# Binding a BZIP Domain-Containing Protein: A Minibinder Edited Step by Step

The target is a BZIP domain-containing protein from Pseudomonadota, possibly a single domain of it.

Target sequence: MTAVHLEDKDEILFRQIHPSFIQDGELSSQPFTPTSQAFAPTPKDEGYLSVDRSSMTSAGDSYRLFTSNGHASSAVYGVTVGEFCEQAIACIQAPIQASENQTANPAHALADYNPHKSGQQKNKAKRLKQRAIARGRLHP

Starting binder sequence, the first reference: SYAGLSPEAQRVVAALQEDGAEIRSWLRAGEVTLEEAEQTFSLGYEALRPFFARHFSPEEMRALDELFERLLRRFREVV

Backbone model:
Amino acid sequence: MTAVHLEDKDEILFRQIHPSFIQDGELSSQPFTPTSQAFAPTPKDEGYLSVDRSSMTSAGDSYRLFTSNGHASSAVYGVTVGEFCEQAIACIQAPIQASENQTANPAHALADYNPHKSGQQKNKAKRLKQRAIARGRLHP
Amino acid sequence: SYAGLSPEAQRVVAALQEDGAEIRSWLRAGEVTLEEAEQTFSLGYEALRPFFARHFSPEEMRALDELFERLLRRFREVV
């Protein structure tokens, strides 16, 4: 199946910030900003970072859907498709179909870090964190 | 030596040194370019510097700025 890339460079992609990724910054004691880890895939993510498309949902609705499925989030931040592209990270449509006890999420997308080595992924995550912080917290 | 700075400033010094060392390790491994390392480290510091300037004394800020510049220059020594 061929991946469907997001083309609108200005489209904001919403990222949920797990409570454990607040205040774990590189320079310690930043109590109100996400750490770069929030913008890097974990090993379980298989090189993809989950985001929601602002063209199809709002930051608040994205938050409510995410937390209604039992996931923890302290805040929503945003990175645009273009900001990912500047880091050579492709963004791919990845709608989630409804299933057992899981609400459909047609706005879901994936940022694909797989072409990059681990150190590159972490470096890019630091860069993307700064773009998100500069844009500001989108929810609450 | 940073022993004369406040405990909070000493923690920032340690965090900057650790962040720089981590980026330097990626640079040494060939996983990032010099330009990428410099941009990432600089963007990180510049984003935090207004917070530091509001919190720390002028003496502490001079120490942090000097450390930042020294760590940035050391990336060139890897390549």
């Amino acid at each position: 199946m061929t991946a469907v890339h997001l083309e609108d460079k200005d489209e904001i992609l919403f990222r949920q910030i797990h409570p454990s990724f607040i205040q774990d910054g590189e320079l310690s004691s930043q109590p109100f900003t996400p750490t770069s880890q929030a913008f890097a895939p974990t090993p379980k993510d298989e090189g993809y970072l989950s985001v929601d498309r602002s063209s199809m949902t709002s930051a608040g609705d994205s938050y409510r859907l995410f937390t209604s499925n039992g996931h923890a989030s302290s805040a929503v931040y945003g990175v645009t498709v273009g900001e990912f592209c500047e880091q050579a990270i492709a963004c791919i449509q990845a709608p989630i179909q409804a299933s057992e006890n899981q609400t459909a999420n047609p706005a879901h997308a994936l940022a694909d870090y797989n072409p990059h080595k681990s150190g590159q992924q972490k470096n890019k995550a630091k860069r993307l964190k700064q773009r998100a912080i500069a844009r500001g917290r989108l929810h609450p | 030596s940073y022993a004369g700075l406040s405990p909070e400033a000493q923690r920032v010094v340690a965090a900057l040194q650790e962040d720089g060392a981590e980026i330097r390790s990626w640079l040494r491994a060939g996983e990032v370019t010099l330009e990428e390392a410099e941009q990432t480290f600089s963007l990180g510091y510049e984003a935090l510097r207004p917070f530091f300037a509001r919190h720390f004394s002028p003496e502490e800020m001079r120490a942090l700025d000097e450390l930042f510049e020294r760590l940035l220059r050391r990336f060139r020594e890897v390549v």

Every structure and every outcome below is computed; none comes from a laboratory measurement.

## 1. T40S

T40 sits on helix 2 of the binder. Its side chain hydrogen-bonds to the target's N123 and also rests against K126 and R127 of the target. The edit swaps threonine for serine, which keeps the hydroxyl and drops a methyl group.

The likely effect of T40S is that binding gets much weaker, so the reference keeps T40. The model no longer settles on a reliable placement for the complex, which leaves no new contacts to read. The missing methyl may cost some packing, but that seems a small cause for so large a predicted effect.

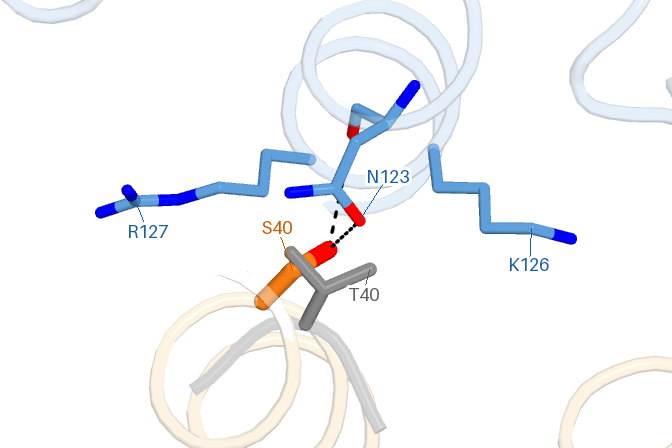
T40S in close-up, with the old side chain in gray, the new one in orange and the target's N123, K126 and R127 in blue. Throughout, dashed lines are the polar contacts of just the one model drawn; the text counts only contacts that most of the models share.

## 2. Q39E/L48Q

Both edits fall on helix 2 of the binder. Q39 hydrogen-bonds to the target's R127, while L48 has only marginal contact with the target's Q30. The variant puts a negative charge at 39 and a polar amide at 48.

Q39E/L48Q may render the binder more potent at binding the target than the reference, and both edits are carried forward. The contacts give little explanation: E39 makes only slight contact with R127, Q48 has no lasting partner, and the binder's L43 now also packs against the target's Q130. An acid near R127 is a sensible charge match, but the two edits arrive together and neither can be credited alone.

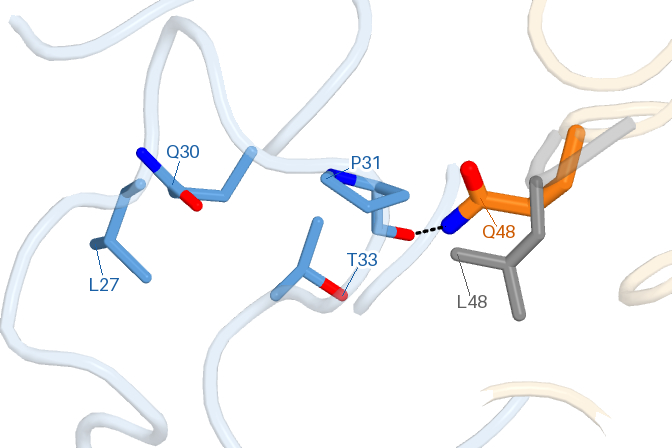
L48Q in close-up, with the target's L27, Q30, P31 and T33.

## 3. I23P

I23 is on helix 1 of the binder, where its greasy side chain lies against the target's K126. The edit replaces it with proline.

Model output for I23P: severely impaired binding to the target. The reference keeps I23. No trustworthy arrangement of the two proteins emerges, so the contacts cannot be compared. The probable reason lies in the binder itself: proline lacks the backbone NH that helices use for hydrogen bonding, and it tends to disrupt a helix when placed within one.

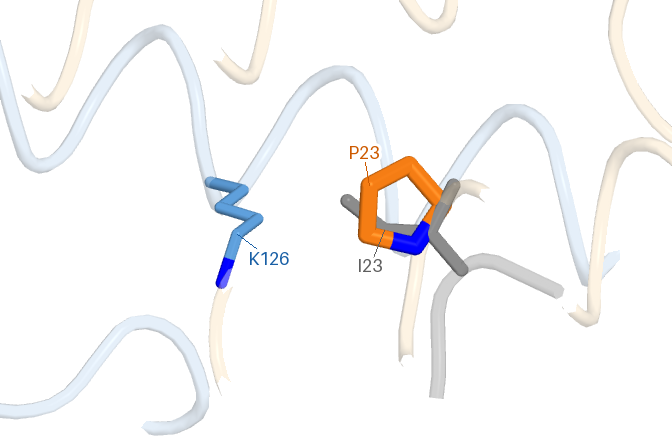
I23P in close-up, with the target's K126.

## 4. V12F/L43H

V12, on helix 1 of the binder, has no lasting contact with the target. L43, on helix 2, packs against the target's R127 and Q130. The variant enlarges the first side chain to phenylalanine and turns the second into histidine.

The thing to know about V12F/L43H is that it is predicted to weaken the interaction with the target considerably. Neither edit is kept. On paper the contacts look no poorer: F12 reaches the target's E26 and L27, and H43 still touches R127 and Q130. One possibility is that histidine, more polar than leucine, suits this spot less well, but the variant does not show which edit does the harm.

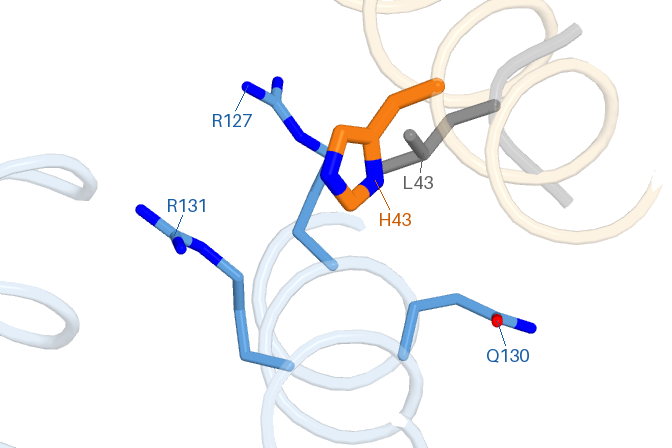
L43H in close-up, with the target's R127, Q130 and R131.

## 5. D19Y/F51S

D19, on helix 1 of the binder, forms a salt bridge with the target's K126. F51, on helix 2, packs against the target's P31. The variant replaces the acid with tyrosine and the phenylalanine with serine.

Now, when it comes to D19Y/F51S, binding to the target is predicted to get much worse, and the reference stands. The binder takes up a different pose, in which Y19 packs on the target's F32 and R137, and the side chain of S51 hydrogen-bonds to the backbone of E26. Tyrosine cannot replace the lost negative charge opposite K126, which may contribute. The separate effects of the two edits remain unresolved here.

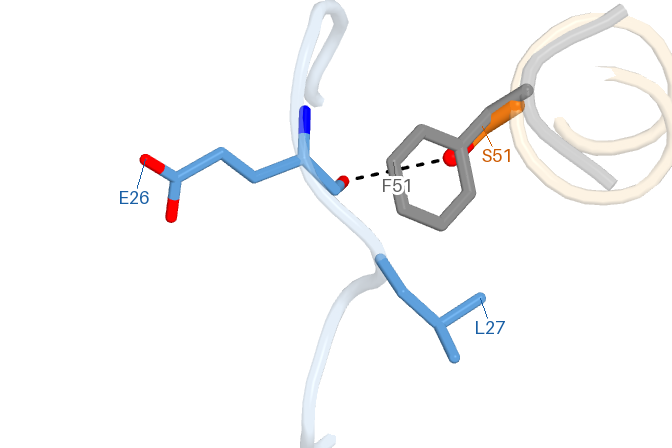
F51S in close-up, with the old binder laid onto the new pose and the target's E26 and L27 shown.

## 6. A47N

A47 is a small residue on helix 2 of the binder, just grazing the target's Q130. The edit gives it a longer, polar amide side chain.

The likely effect of A47N is that binding gets weaker, and the reference keeps A47. Yet the modelled contacts increase. N47 hydrogen-bonds to Q130 and packs on it. Elsewhere on the binder, the side chains of E8 and R11 hydrogen-bond to the backbones of the target's S28 and E26, and V12 packs on E26. Nothing in these contacts explains the decline, a reminder that a longer list of interactions need not mean a better binder.

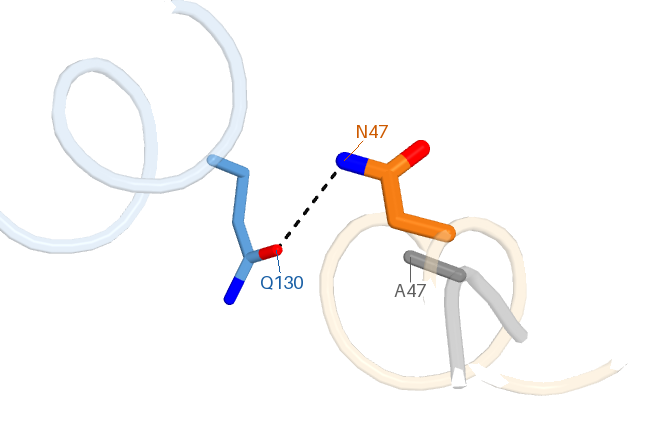
A47N in close-up, with the target's Q130.

## 7. F51S

This variant tests F51S by itself. In the reference, F51 of the binder packs on the target's P31; serine is much smaller and polar.

F51S may render the binder far less potent at binding the target than the reference, so F51 stays. S51 makes only slight contact with the target's L27 and S29. The neighboring F52 gains packing on L27, while L43 loses its contact with Q130. The likely problem is the loss of a hydrophobic side chain at 51. The result also shows that F51S is harmful enough in the model without D19Y, though it leaves D19Y itself unjudged.

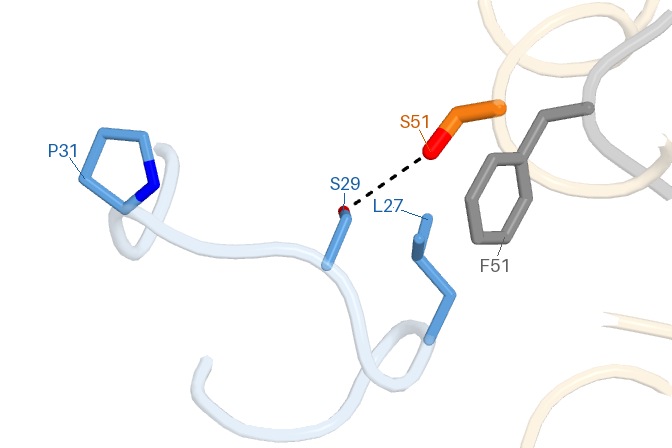
F51S in close-up, with the target's L27, S29 and P31.

## 8. E36R

E36 is on helix 2 of the binder, with slight contact to the target's N123. The edit reverses its charge from negative to positive.

Model output for E36R: severely impaired binding to the target. E36 is retained. The complex has no dependable modelled pose, so no new contacts can be cited. Charge offers a reasonable inference: this stretch of the target carries K122, K124, K126 and R127, and another positive group nearby would tend to be repelled.

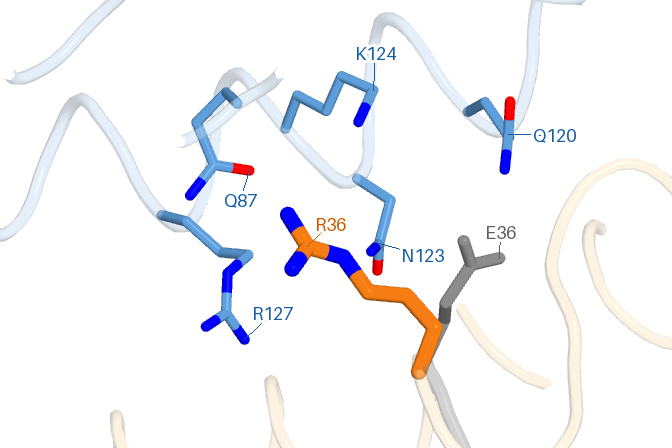
E36R in close-up, with the variant laid onto the earlier design's pose and the target's Q87, Q120, N123, K124 and R127 shown.

## 9. E39Q/Q48R

Both positions have been edited before. E39 of the binder has slight contact with the target's R127, and Q48 has no steady partner. The variant returns 39 to its original glutamine and places a positively charged arginine at 48.

The thing to know about E39Q/Q48R is that it is predicted to weaken the interaction with the target greatly. E39 and Q48 remain in the reference. This happens even though R48 forms a salt bridge with the target's E26 and the binder's F52 gains packing on L27. Removing the negative charge near R127 may be part of the cost, but with two edits made together that cannot be confirmed.

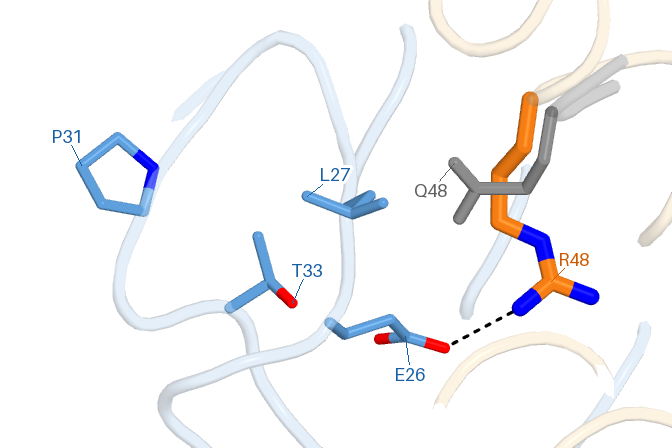
Q48R in close-up, with the target's E26, L27, P31 and T33.

## 10. E36H

Position 36 comes up again. The binder's E36, lightly touching the target's N123, becomes histidine, which has an aromatic ring and no negative charge.

Now, when it comes to E36H, binding to the target is predicted to get much worse, and E36 stays. Once more the model gives no pose worth interpreting. Arginine and histidine differ in shape, but both remove the acid, so a negative charge facing this basic part of the target is the simplest shared explanation.

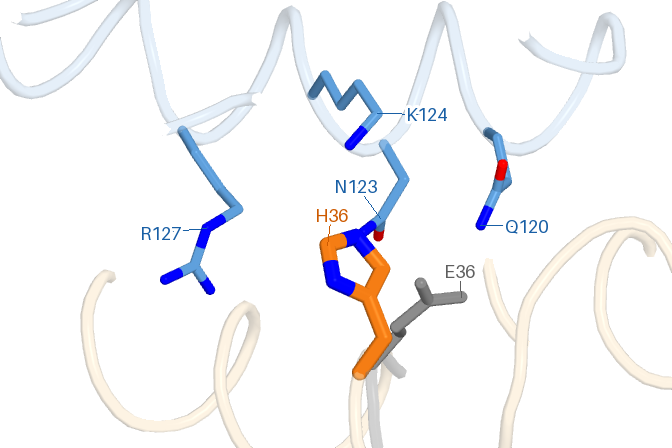
E36H in close-up, with the variant laid onto the earlier design's pose and the target's Q120, N123, K124 and R127 shown.

## 11. E31N

E31 lies in the loop between the binder's first two helices. It packs on the target's G119, and its side chain hydrogen-bonds to that residue's backbone. Asparagine is shorter and carries no charge.

The likely effect of E31N is that binding gets much weaker, so E31 is kept. N31 still packs on G119 but loses the hydrogen bond. Nearby, the binder's W26 no longer packs on G119, nor V32 on Q120, while T40 gains a hydrogen bond from its own backbone to Q130. Loss of the acid and its hydrogen bond is a plausible cause.

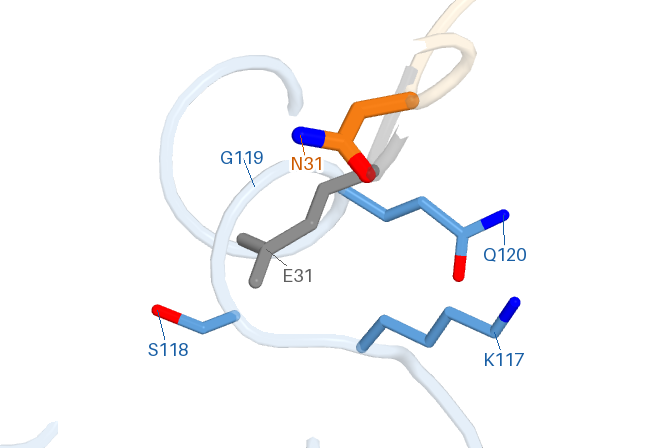
E31N in close-up, with the target's K117, S118, G119 and Q120.

## 12. F51V

At position 51 of the binder, phenylalanine packs on the target's P31. This edit brings in valine, which is smaller but still hydrophobic.

F51V may render the binder more potent at binding the target than the reference, and V51 is carried forward. V51 packs on the target's Q30 instead of P31. The side chains of E8 and R11 hydrogen-bond to the backbones of S28 and E26, and V12 packs on E26. Those same three gains accompany A47N, which is predicted to be worse, so they are not a sufficient explanation. Set beside F51S, the result suggests that this spot tolerates a smaller side chain if it stays hydrophobic.

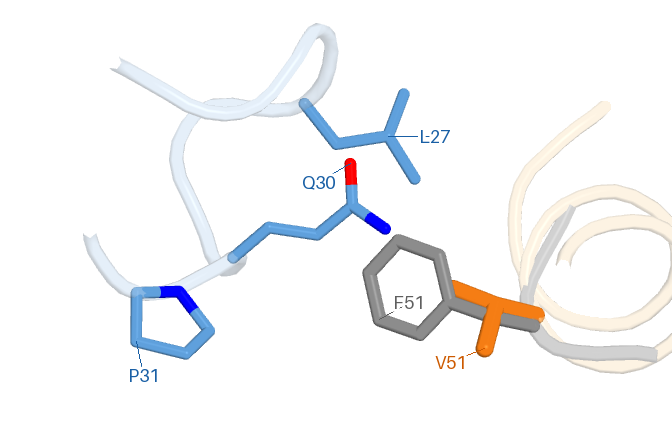
F51V in close-up, with the target's L27, Q30 and P31.

## 13. E31D

The binder's loop residue E31 packs on the target's K117 and G119, and its side chain hydrogen-bonds to the backbone of G119. Aspartate keeps the negative charge on a shorter side chain.

Model output for E31D: improved binding to the target. D31 joins the reference. It preserves all of those contacts and adds a hydrogen bond from its own backbone to the target's Q120, although the binder's L43 loses its packing on Q130. Compared with E31N, the likely lesson is that the acid matters here, and that the shorter version fits well.

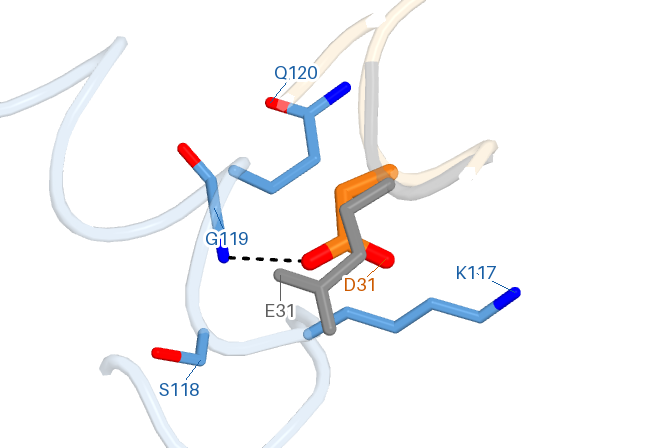
E31D in close-up, with the target's K117, S118, G119 and Q120.

## 14. H55P

H55, on helix 2 of the binder, packs on the target's L27. The edit replaces it with proline.

The thing to know about H55P is that it is predicted to weaken the interaction with the target greatly, and H55 remains. P55 has no steady contact with the target, the pose shifts, and the binder's E8 loses its packing on L27 and its hydrogen bonds to S28. As with I23P, proline's poor fit within a helix is a likely contributor.

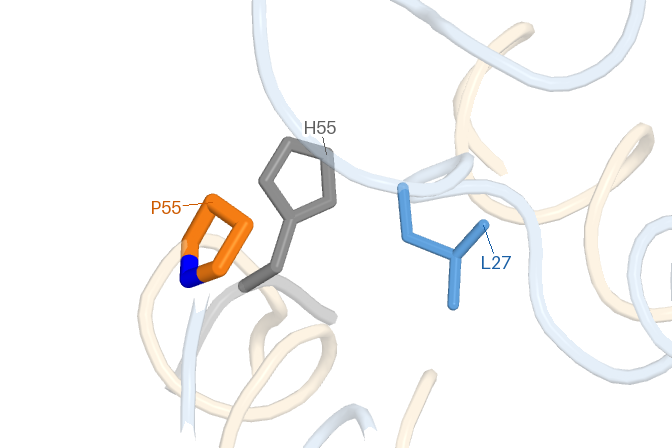
H55P in close-up, with the target's L27.

## 15. W26L

W26, on helix 1 of the binder, packs across four target residues: G119, K122, N123 and K126. Leucine is also hydrophobic, but smaller and not aromatic.

Now, when it comes to W26L, binding to the target is predicted to get worse, and W26 stays. L26 keeps three of the four contacts, losing K126. The binder's R11 and E22 gain packing on E26 and K126, but D31 loses its contact with K117 and its hydrogen bond to G119, and V32 loses Q120. Leucine's smaller surface probably covers this patch less completely.

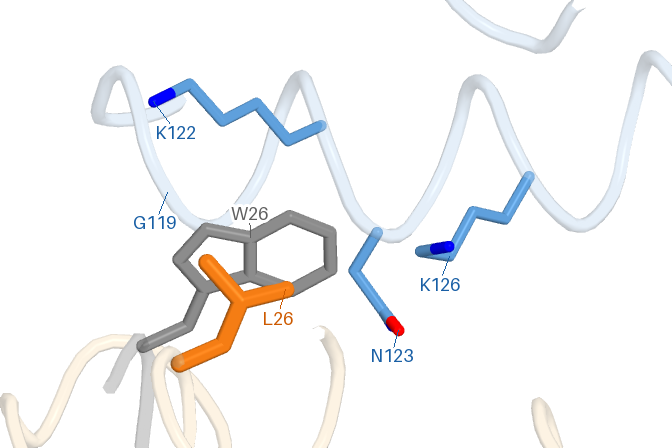
W26L in close-up, with the target's G119, K122, N123 and K126.

## 16. E8D

E8, on helix 1 of the binder, packs on the target's L27, and its side chain hydrogen-bonds to both the backbone and the side chain of S28. Aspartate is the same acid, one carbon shorter.

The likely effect of E8D is that binding gets neither stronger nor weaker; the reference keeps E8. D8 retains those contacts and adds packing on S28, while the binder's Q48 and V51 lose theirs with Q30. Keeping the charge and the hydrogen bonds probably accounts for the near-equal result.

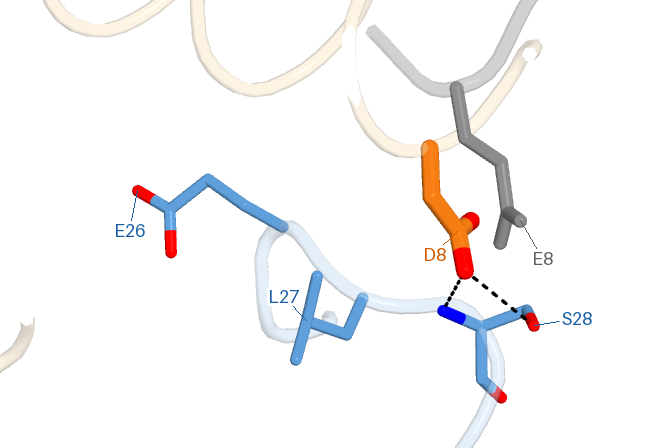
E8D in close-up, with the target's E26, L27 and S28.

## 17. E22K

E22, on helix 1 of the binder, forms a salt bridge with the target's K126. The edit substitutes a positively charged lysine.

E22K may render the binder far less potent at binding the target than the reference, so E22 is retained. The pose shifts, and K22 has only slight contact with the target's R137. The binder's I23 loses K126, and V32 and E36 both lose Q120. The probable reason is direct: attraction between opposite charges becomes repulsion between like ones.

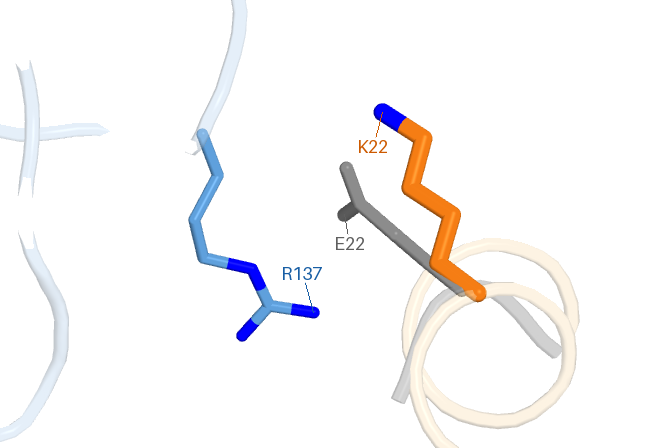
E22K in close-up, with the old binder laid onto the new pose and the target's R137 shown.

## 18. W26K/V51E

W26 of the binder packs on the target's G119, K122, N123 and K126, and V51 packs on Q30. The variant replaces both hydrophobic side chains with charged ones, positive at 26 and negative at 51.

Model output for W26K/V51E: severely impaired binding to the target. Neither edit is kept. The binder adopts a different pose, where K26 packs on the target's P140 and hydrogen-bonds to its backbone, while E51 makes slight contact with Q23 and L27. Losing two hydrophobic side chains is a likely cause, though their shares cannot be separated.

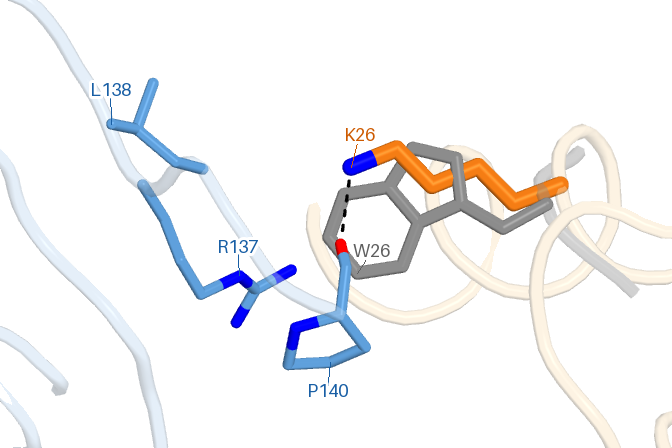
W26K in close-up, with the old binder laid onto the new pose and the target's R137, L138 and P140 shown.

## 19. D31A/T40N

D31 of the binder packs on the target's K117 and G119, with hydrogen bonds to G119 and Q120. T40 hydrogen-bonds to N123 and packs on N123, K126 and R127. The variant trims the acid to alanine and swaps threonine for asparagine.

The thing to know about D31A/T40N is that it is predicted to weaken the interaction with the target greatly. D31 and T40 stay. The model offers no reliable pose, so the contacts cannot say why. Losing the acid at 31 is a reasonable suspect, but T40N changes at the same time.

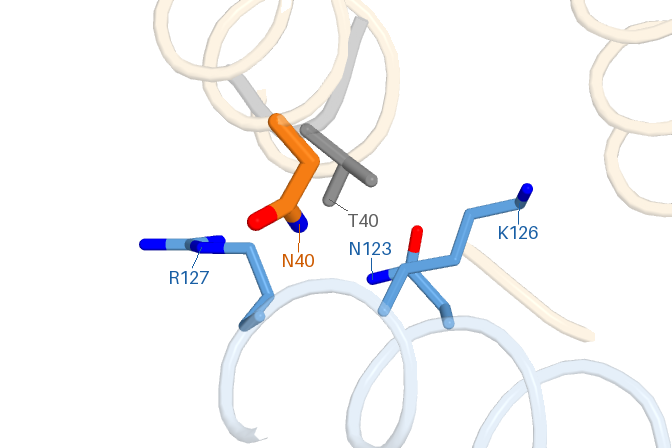
T40N in close-up, with the variant laid onto the earlier design's pose and the target's N123, K126 and R127 shown.

## The best design

The best design is the E31D variant, which carries Q39E, L48Q, F51V and E31D together. It is predicted to bind far better than the starting binder. In its modelled interface, E39 forms a salt bridge with the target's R127, and Q48 hydrogen-bonds to Q30.

Final binder sequence: SYAGLSPEAQRVVAALQEDGAEIRSWLRAGDVTLEEAEETFSLGYEAQRPVFARHFSPEEMRALDELFERLLRRFREVV

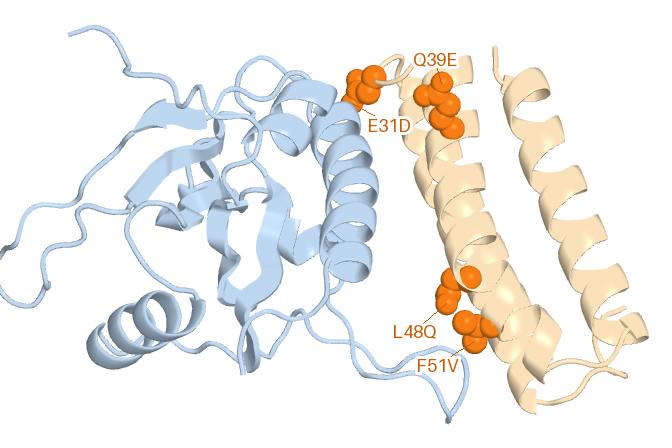
The whole final complex, with the target in pale blue, the binder in pale orange and the side chains that differ from the start as orange spheres.

## What this target wants from a binder

The predictions favor a binder with acids facing the target's basic helix. D19 and E22 pair with K126, E39 pairs with R127, and E36 sits close by. Reversing the charge at 22 or 36 is predicted to be very costly, as is neutral or weakly basic histidine at 36. The evidence at 19 and 39 is less certain, because their edits always come with others.

The loop at 31 favors a short acid that reaches G119 and Q120. Aspartate is predicted to beat glutamate, and asparagine falls far behind.

Position 26 favors a broad aromatic side chain over G119, K122, N123 and K126. Leucine is a partial substitute at best. Position 40 favors threonine: even serine is predicted to do much worse, for reasons the contacts leave open.

Around the target's L27 and Q30, position 51 favors a modest hydrophobic residue, with valine ahead of phenylalanine and serine far behind. Position 8 accepts either acid. Position 47 favors small alanine over asparagine, despite the latter's extra contacts. The preferences at 12, 43 and 48 remain unsettled, since their edits were never tested alone.

What to avoid follows from this: proline within the helices, positive charge facing the target's lysines and arginines, and polar replacements for hydrophobic side chains that pack on the target. Above all, new contacts deserve caution, because several variants gain them and are still predicted to bind less well.